The target is a MerR family transcriptional regulator from Streptomyces.

Target sequence: MEELAEVAGITVRTVRFYRERKLIPPPRREGRIAWYDDTHLARLHTIAALLERGHTLSGIAELAEAFDHGRDVAELLGLGAPSEEVPVRLSPEELADRFGGQATPENLAAALDLGYLGTDGGEIVHISRRLLDTSAALVREGIPLADVLAAAKQVRSHADALAELFTELVLAQPGRTTEDLQRLRPLAKSVVEAEVSMALDRWLQRQR

Starting minibinder sequence: MSRRERIRERLEEAREFYAEEKKYNAESLEHGRFKDEEERRRSERAIRRKARAISLLEEALRGVEEEEARQ

Predicted complex (target, then binder):
Amino acid sequence: MEELAEVAGITVRTVRFYRERKLIPPPRREGRIAWYDDTHLARLHTIAALLERGHTLSGIAELAEAFDHGRDVAELLGLGAPSEEVPVRLSPEELADRFGGQATPENLAAALDLGYLGTDGGEIVHISRRLLDTSAALVREGIPLADVLAAAKQVRSHADALAELFTELVLAQPGRTTEDLQRLRPLAKSVVEAEVSMALDRWLQRQR
Amino acid sequence: MSRRERIRERLEEAREFYAEEKKYNAESLEHGRFKDEEERRRSERAIRRKARAISLLEEALRGVEEEEARQ
Repeated sequence: MEELAEVAGITVRTVRFYRERKLIPPPRREGRIAWYDDTHLARLHTIAALLERGHTLSGIAELAEAFDHGRDVAELLGLGAPSEEVPVRLSPEELADRFGGQATPENLAAALDLGYLGTDGGEIVHISRRLLDTSAALVREGIPLADVLAAAKQVRSHADALAELFTELVLAQPGRTTEDLQRLRPLAKSVVEAEVSMALDRWLQRQR
Repeated sequence: MSRRERIRERLEEAREFYAEEKKYNAESLEHGRFKDEEERRRSERAIRRKARAISLLEEALRGVEEEEARQ
């Protein structure tokens, strides 16, 4: 492992972290000795290239798994997949460009507590590219980031309640499993989206 | 685990990654182990990204501590 890290230009801690995330295959073993080869090195170079493009280790692992199992990469990177949230590594430039001086200590703490921000290999990630983009868009419209994050906390509370509601609704029926819950997820999302849309319409009509 | 304790745990982990990255860079420069300029720049970018993570987590920790002091 130490030799692989040196040749790849990364730390042993980073290689161990990648191994734990299954980003690289297990070593070949001869007795007690673990052997890493050129395929491991090629994989590490690919990971480095994808990180430079803003991919996260979680996203790279999903991508690698999809190729290994013949799944549609486009589904894993975004729209149409059951899990649509794609994590993204934040560069210092992107953070400053999007939020400027609103990345205050209190806002950073709130984002971490909400789980929007986290770490991956000692580096900052946002859990969802679309939530990052949406949050930035709201701030560009003049809504203070503190207010965006406070609203997000309230939305999280409602989302948790809705998820619980749909889980109970589906699993109360005899013979239903968590597999059924995952299959029916798009319907639950569609109901919530339509209801939010109509709630906004009702509010707007009251203003007339 | 409290919000403050969660941030501290992330901060300590980030510091470990940063220390390892800096050690690797310093040893590689001393012994001429970077294959080319691209490897050196990649190592330096990794150091900067990890330093940024530490700074952000330290800021967040101050935010939590200030909030707690006001309560």

All structures and outcomes here are computed rather than measured, with each effect judged by comparing predicted interfaces.

## Mutant 1

E20->L/Y24->L/K50->I/R70->M is predicted to be severely damaging relative to the starting design. Binder E20 and Y24 have no steady target contacts, whereas K50 and R70 form salt bridges with target E123 and E106, respectively. The mutant cannot be placed reliably on the target, possibly because hydrophobic side chains cannot replace those charge pairs.

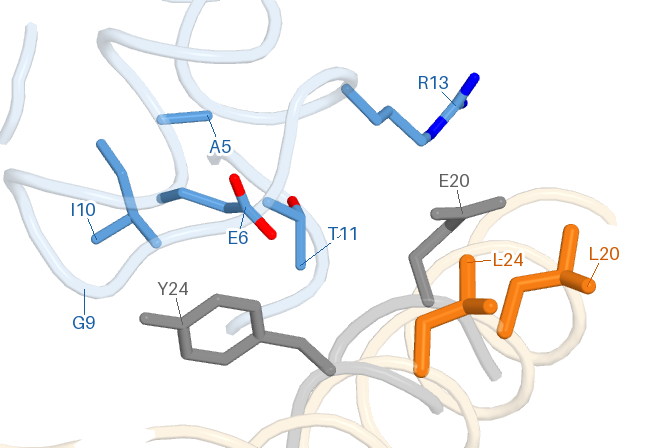
E20->L and Y24->L are overlaid on the earlier pose near target E6, T11 and R13, with old side chains gray, new ones orange and target residues blue. Here and below, any dashes link polar atoms that lie close in one sampled model; only those that persist from model to model count as bonds in the text.

## Mutant 2

A60->W comes out far behind the starting design in the prediction. Binder A60, on helix 2, sits against target L108 and A109, and with tryptophan no dependable binding mode emerges. A space suited to a methyl group probably cannot hold an indole ring.

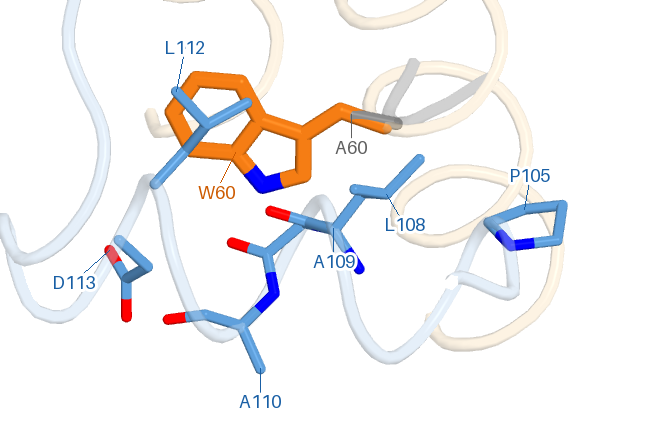
A60->W is overlaid on the earlier pose beside target L108, A109 and L112.

## Mutant 3

With R10->H/R42->Y/R49->M/V64->A, the modelled interaction gets much weaker. Binder R10 originally lies against target G118 and hydrogen-bonds to T119, while binder R49 forms a salt bridge with target E123. The other two positions make little contact. Losing the polar interactions may explain the mutant's uncertain placement, but the individual effects cannot be separated.

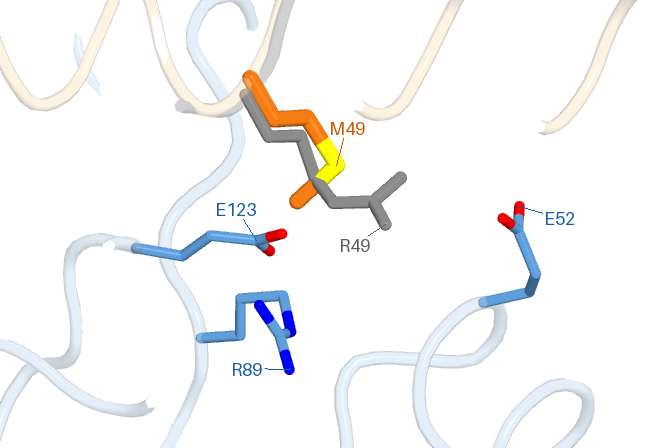
R49->M is shown on the earlier pose with target E52, R89 and E123.

## Mutant 4

R3->A/F17->Y/Y24->W/E66->R is predicted to be advantageous and becomes the working design. On helix 2, binder R66 turns a like-charge approach to target E106 into a salt bridge. On helix 1, W24 reaches target R21, L57, S58 and A61, where the smaller tyrosine had no steady partner. Binder A3 still touches target D113, and binder Y17 keeps target G121 and G122 but leaves target F17.

The binder also shifts, gaining hydrogen bonds from its E21 to target T56 and, through a backbone contact, from its R33 to target R21. Better charge matching and a broader aromatic surface are both plausible contributors, though neither is tested alone.

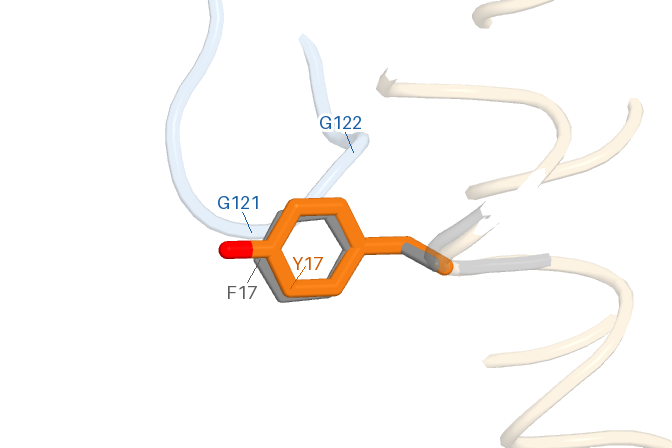
F17->Y is shown beside target G121 and G122, with the old binder overlaid on the new pose.

## Mutant 5

Predicted affinity is far lower for E21->M/R42->Q/E59->D/G63->M than for the working design. Beforehand, binder E21 and R42 both contact target T56, binder E59 rests on target P105 and L108, and binder G63 grazes target P105, E106 and A109. No reliable complex results. Methionine may crowd the target helix at position 63, and the shorter aspartate may lose packing at 59.

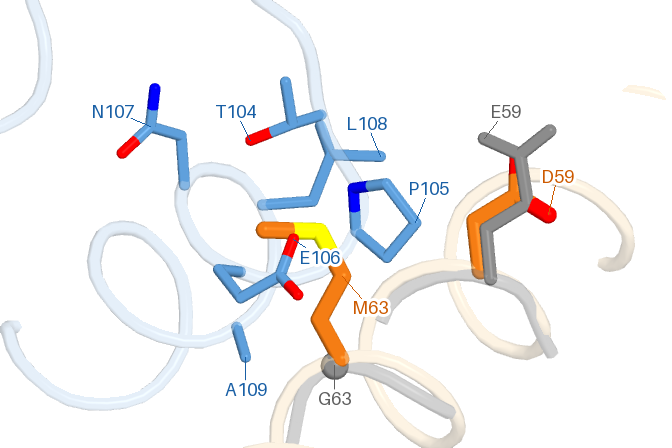
E59->D and G63->M are overlaid on the earlier pose near target P105, E106, L108 and A109.

## Mutant 6

S28->A is predicted to be tolerated, with essentially no change, and is not kept. Removing this helix 1 hydroxyl eliminates a hydrogen bond to target R21. As the pose adjusts, binder E21 leaves target T56 and binder W24 leaves target R21, while binder Y17 gains target F17. The lost contacts appear dispensable or readily offset.

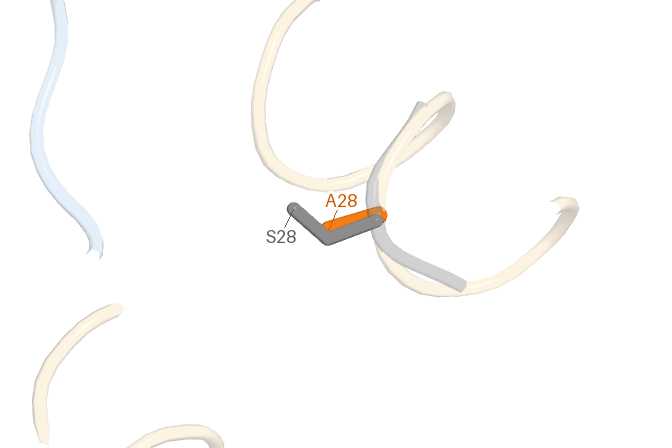
S28->A is shown with the old binder overlaid on the new pose and no target residue close enough to draw.

## Mutant 7

A14->S/R42->A/K50->N/L57->M scores far below the working design. Before mutation, binder K50 pairs with target E123, and binder L57 nestles against target L112 and T119. Binder R42 contacts target L51 and T56, and binder A14 just reaches target G122. The mutant's position is unresolved, but the lost lysine charge and altered leucine packing are reasonable suspects.

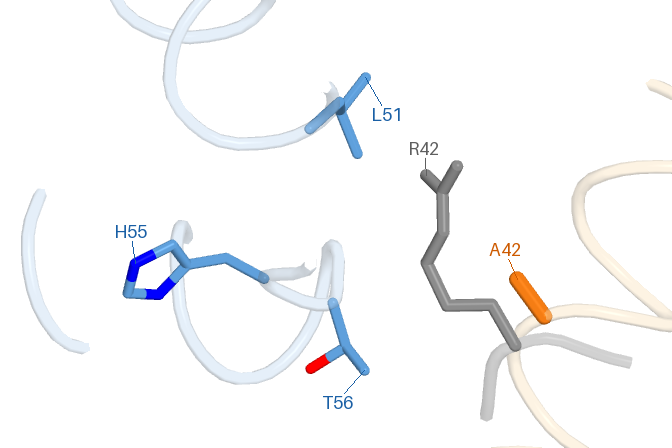
R42->A is overlaid on the earlier pose beside target L51, H55 and T56.

## Mutant 8

R52->E comes out about level in the prediction, so the working design is unchanged. This helix 2 charge reversal removes a salt bridge with target E93 but preserves contact with target P92, presumably through the aliphatic stem both side chains share. The binder shifts and also loses its R10 contact with target G118 and its E21 contact with target T56, at no evident net cost.

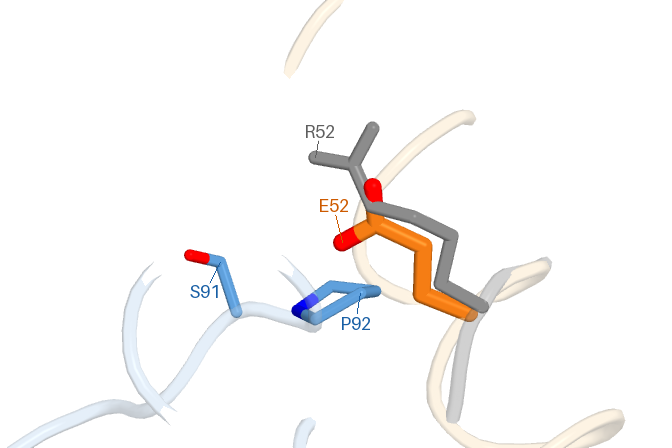
R52->E is shown near target S91 and P92, with the old binder overlaid on the new pose.

## Mutant 9

I7->F/E20->L/A53->I/L57->K is predicted to be highly damaging. In the working design, binder I7, A53 and L57 cover a largely hydrophobic patch that includes target A109, L112 and I124, while binder E20 is peripheral. Added bulk at 7 and 53, or a charge buried at 57, could disrupt this fit and explain why no convincing complex is found.

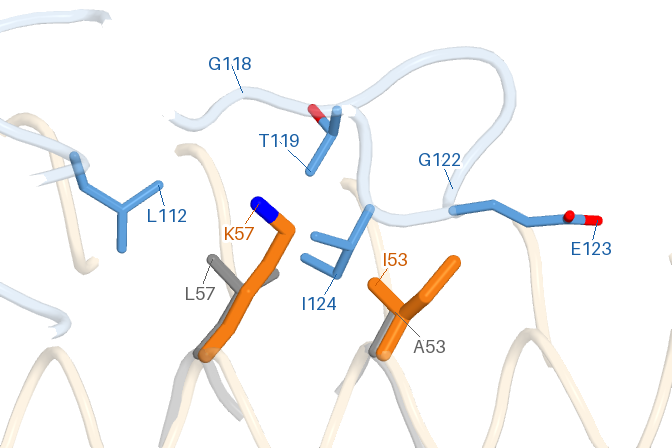
L57->K and A53->I are overlaid on the earlier pose near target L112, T119, E123 and I124.

## Mutant 10

The modelled interaction gets far weaker with Y17->D/E21->R. Binder Y17 had covered target G121 and G122, and binder E21 had hydrogen-bonded to target T56; the mutant has no well-defined placement. Mutants 6 and 8 lose that hydrogen bond harmlessly, so likelier causes are removing the ring from the glycine loop or introducing a long, positive side chain at 21.

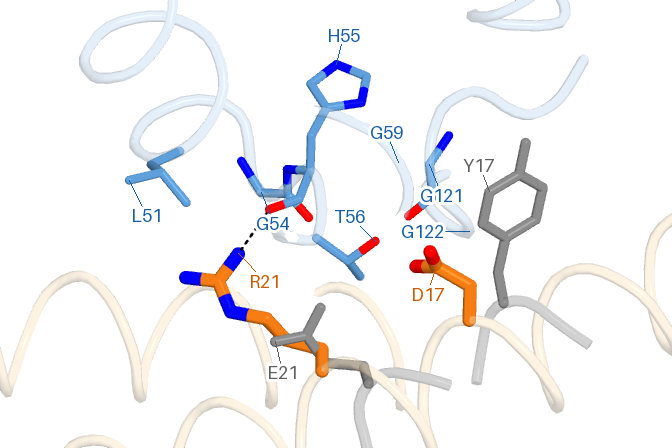
E21->R and Y17->D are shown with target H55, T56, G121 and G122.

## Mutant 11

R6->D/S28->W/R33->W/E39->L comes out behind the working design in the prediction. The tryptophans trade hydrogen bonds with target R21 for packing, W28 against target F17, Y18 and L57, and loop residue W33 against target T14 and F17. Binder position 39 switches from target L57 to L51.

Meanwhile, binder D6 cannot keep the salt bridge to target D113, and nearby binder A3, I7 and R10 lose contacts with target D113, A109 and G118, respectively. The new hydrophobic contacts apparently fail to compensate for loosening the start of helix 1.

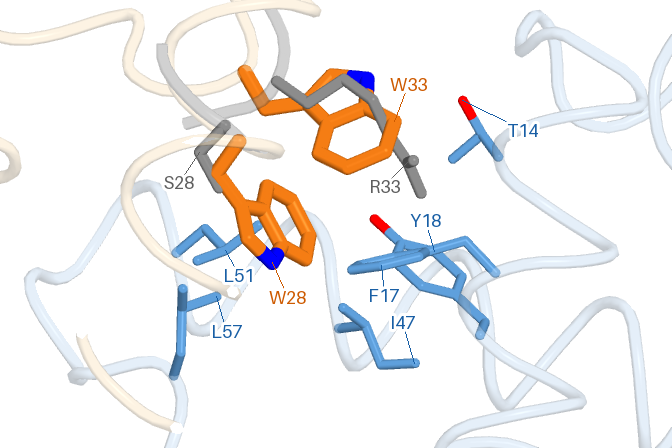
R33->W and S28->W are shown near target T14, F17, Y18 and L57, with the old binder overlaid on the new pose.

## Mutant 12

E39->D/I47->V leaves predicted affinity about the same and is not carried forward. Both mutations shorten helix 2 side chains. Position 39 loses its contact with target L57, while 47 has no steady partner before or after. The hydrogen bond between binder E21 and target T56 again disappears without apparent penalty.

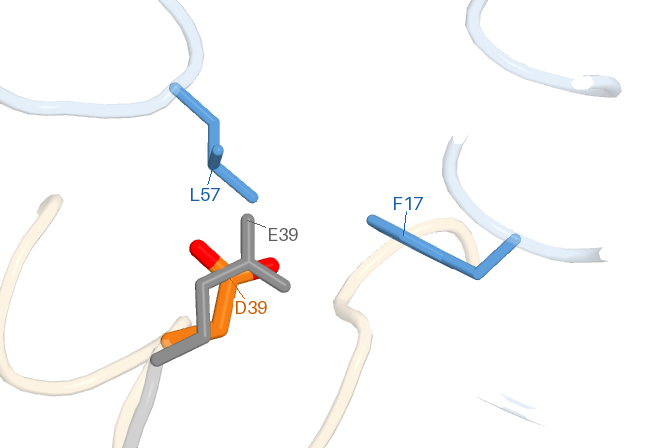
E39->D is shown with target F17 and L57.

## Mutant 13

V64->A scores above the working design and is adopted. Either side chain, late in helix 2, only brushes target A109. Elsewhere, binder K35 loses contact with target Y18 and L57, and binder A60 with target A109. These contacts do not explain the gain, but the result suggests that V64->A was not what harmed mutant 3.

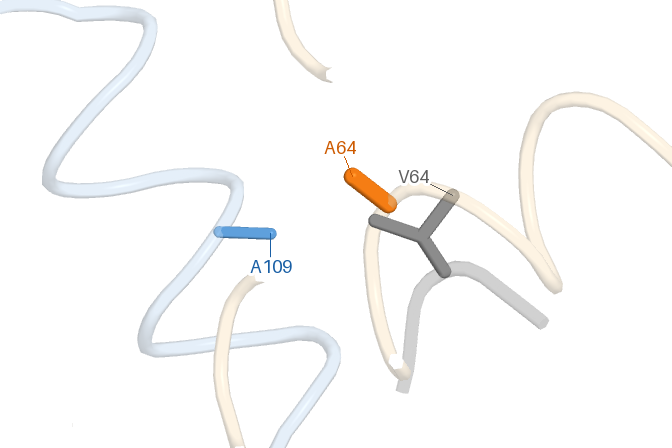
V64->A is shown beside target A109.

## Mutant 14

For W24->H/R33->H/K50->A/G63->R, predicted affinity is much lower than for the new working design. The mutations shrink binder W24 and R33, which both contact target R21, and remove the lysine that bonds to target E123 and the G121 backbone. They also put a long side chain at binder position 63, close to target P105. No trustworthy pose remains. The result echoes earlier losses involving binder K50 or G63, although neither is mutated alone.

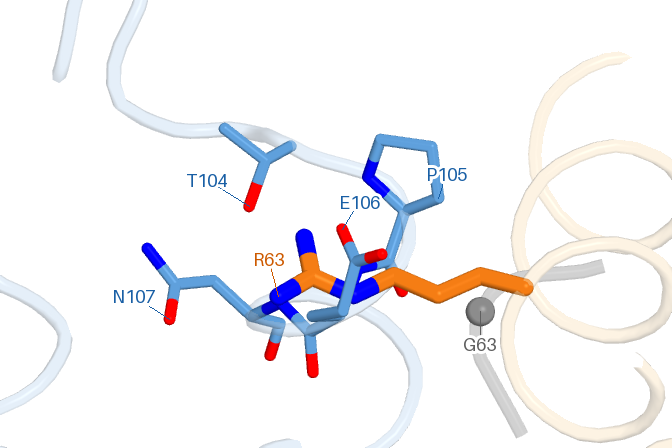
G63->R is overlaid on the earlier pose near target T104, P105, E106 and N107.

## Mutant 15

A60->N/R66->F falls far behind in the prediction. Binder A60 had offered a small nonpolar surface to target L108, and binder R66 a complementary charge to target E106. The model cannot settle on a binding mode. Asparagine may be too large or polar here, consistent with mutant 2, and phenylalanine cannot form the salt bridge.

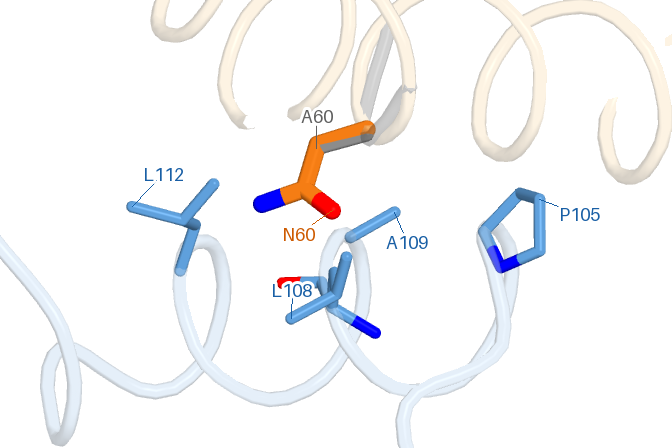
A60->N is overlaid on the earlier pose beside target P105, L108, A109 and L112.

## Mutant 16

A14->P is predicted to be strongly damaging. Binder A14 makes only glancing contact with target G122, yet the mutant has no credible docked position. Proline lacks the amide hydrogen needed for helical hydrogen bonding, so it probably distorts helix 1 between binder interface residues R10 and Y17.

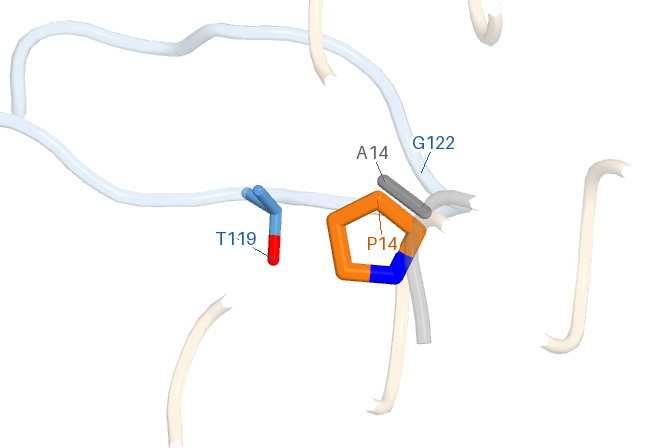
A14->P is shown near target T119 and G122.

## Mutant 17

With R42->E/R52->E, the modelled interaction gets stronger, and both mutations are kept. Binder R42 had hydrogen-bonded to the backbone of target L51 and H55; in the shifted pose, E42 lightly touches target R13. Binder E52 retains target P92 but gives up the salt bridge to E93. A like-charge approach between binder E20 and target E62 disappears, while binder R49 moves against target R89 despite their shared charge.

Since R52->E alone was neutral in an earlier background, the gain may come from R42->E or from the pair. Glutamate could suit the positive target R13, but so light a contact is an incomplete explanation.

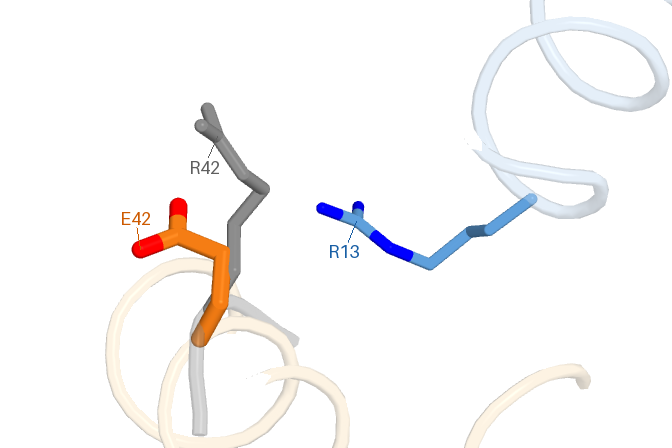
R42->E is shown near target R13, with the old binder overlaid on the new pose.

## Final design

Mutant 17 is the best design overall and scores far above the start in the prediction. It carries R3->A/F17->Y/Y24->W/R42->E/R52->E/V64->A/E66->R, and its interface is modelled with confidence.

Final sequence: MSARERIRERLEEAREYYAEEKKWNAESLEHGRFKDEEERRESERAIRRKAEAISLLEEALRGAEREEARQ

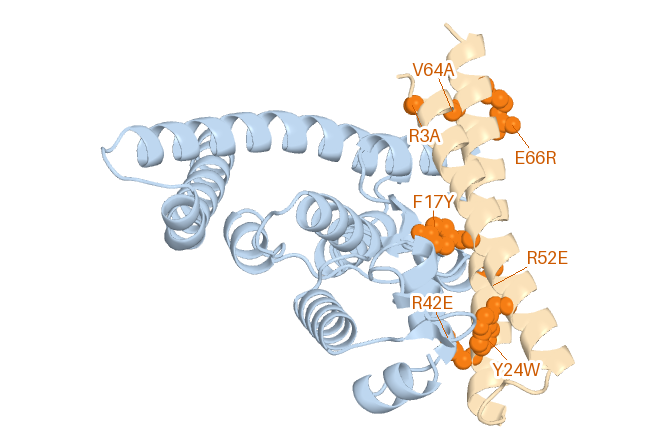
The final complex shows the target in pale blue and the binder in pale orange, with side chains that differ from the start as orange spheres.

## What the target wants from a binder

The predictions favor a closely fitted nonpolar center, with binder I7, L56 and L57 and the small A53 and A60 covering target L108, A109, L112 and I124. Around it, they favor positive binder residues facing target acids: R6 at D113, R49 and K50 at E123, and R66 at E106. The best design also keeps a hydrogen bond from binder R10 to target T119, an aromatic ring at binder 17 over target G121 and G122, and binder W24, now against target R13. Most of these preferences are inferred from combined mutations.

Binder positions 28, 39, 47 and 52 tolerate at least some substitution, alanine is preferred to valine at 64, and glutamates at 42 and 52 are favored together. The clearest things to avoid are bulk at binder 60 and proline at 14. With less certainty, the predictions also disfavor enlarging binder G63, putting charge or bulk into the nonpolar center, and removing the ring at 17 or the positive charges at 6, 50 and 66.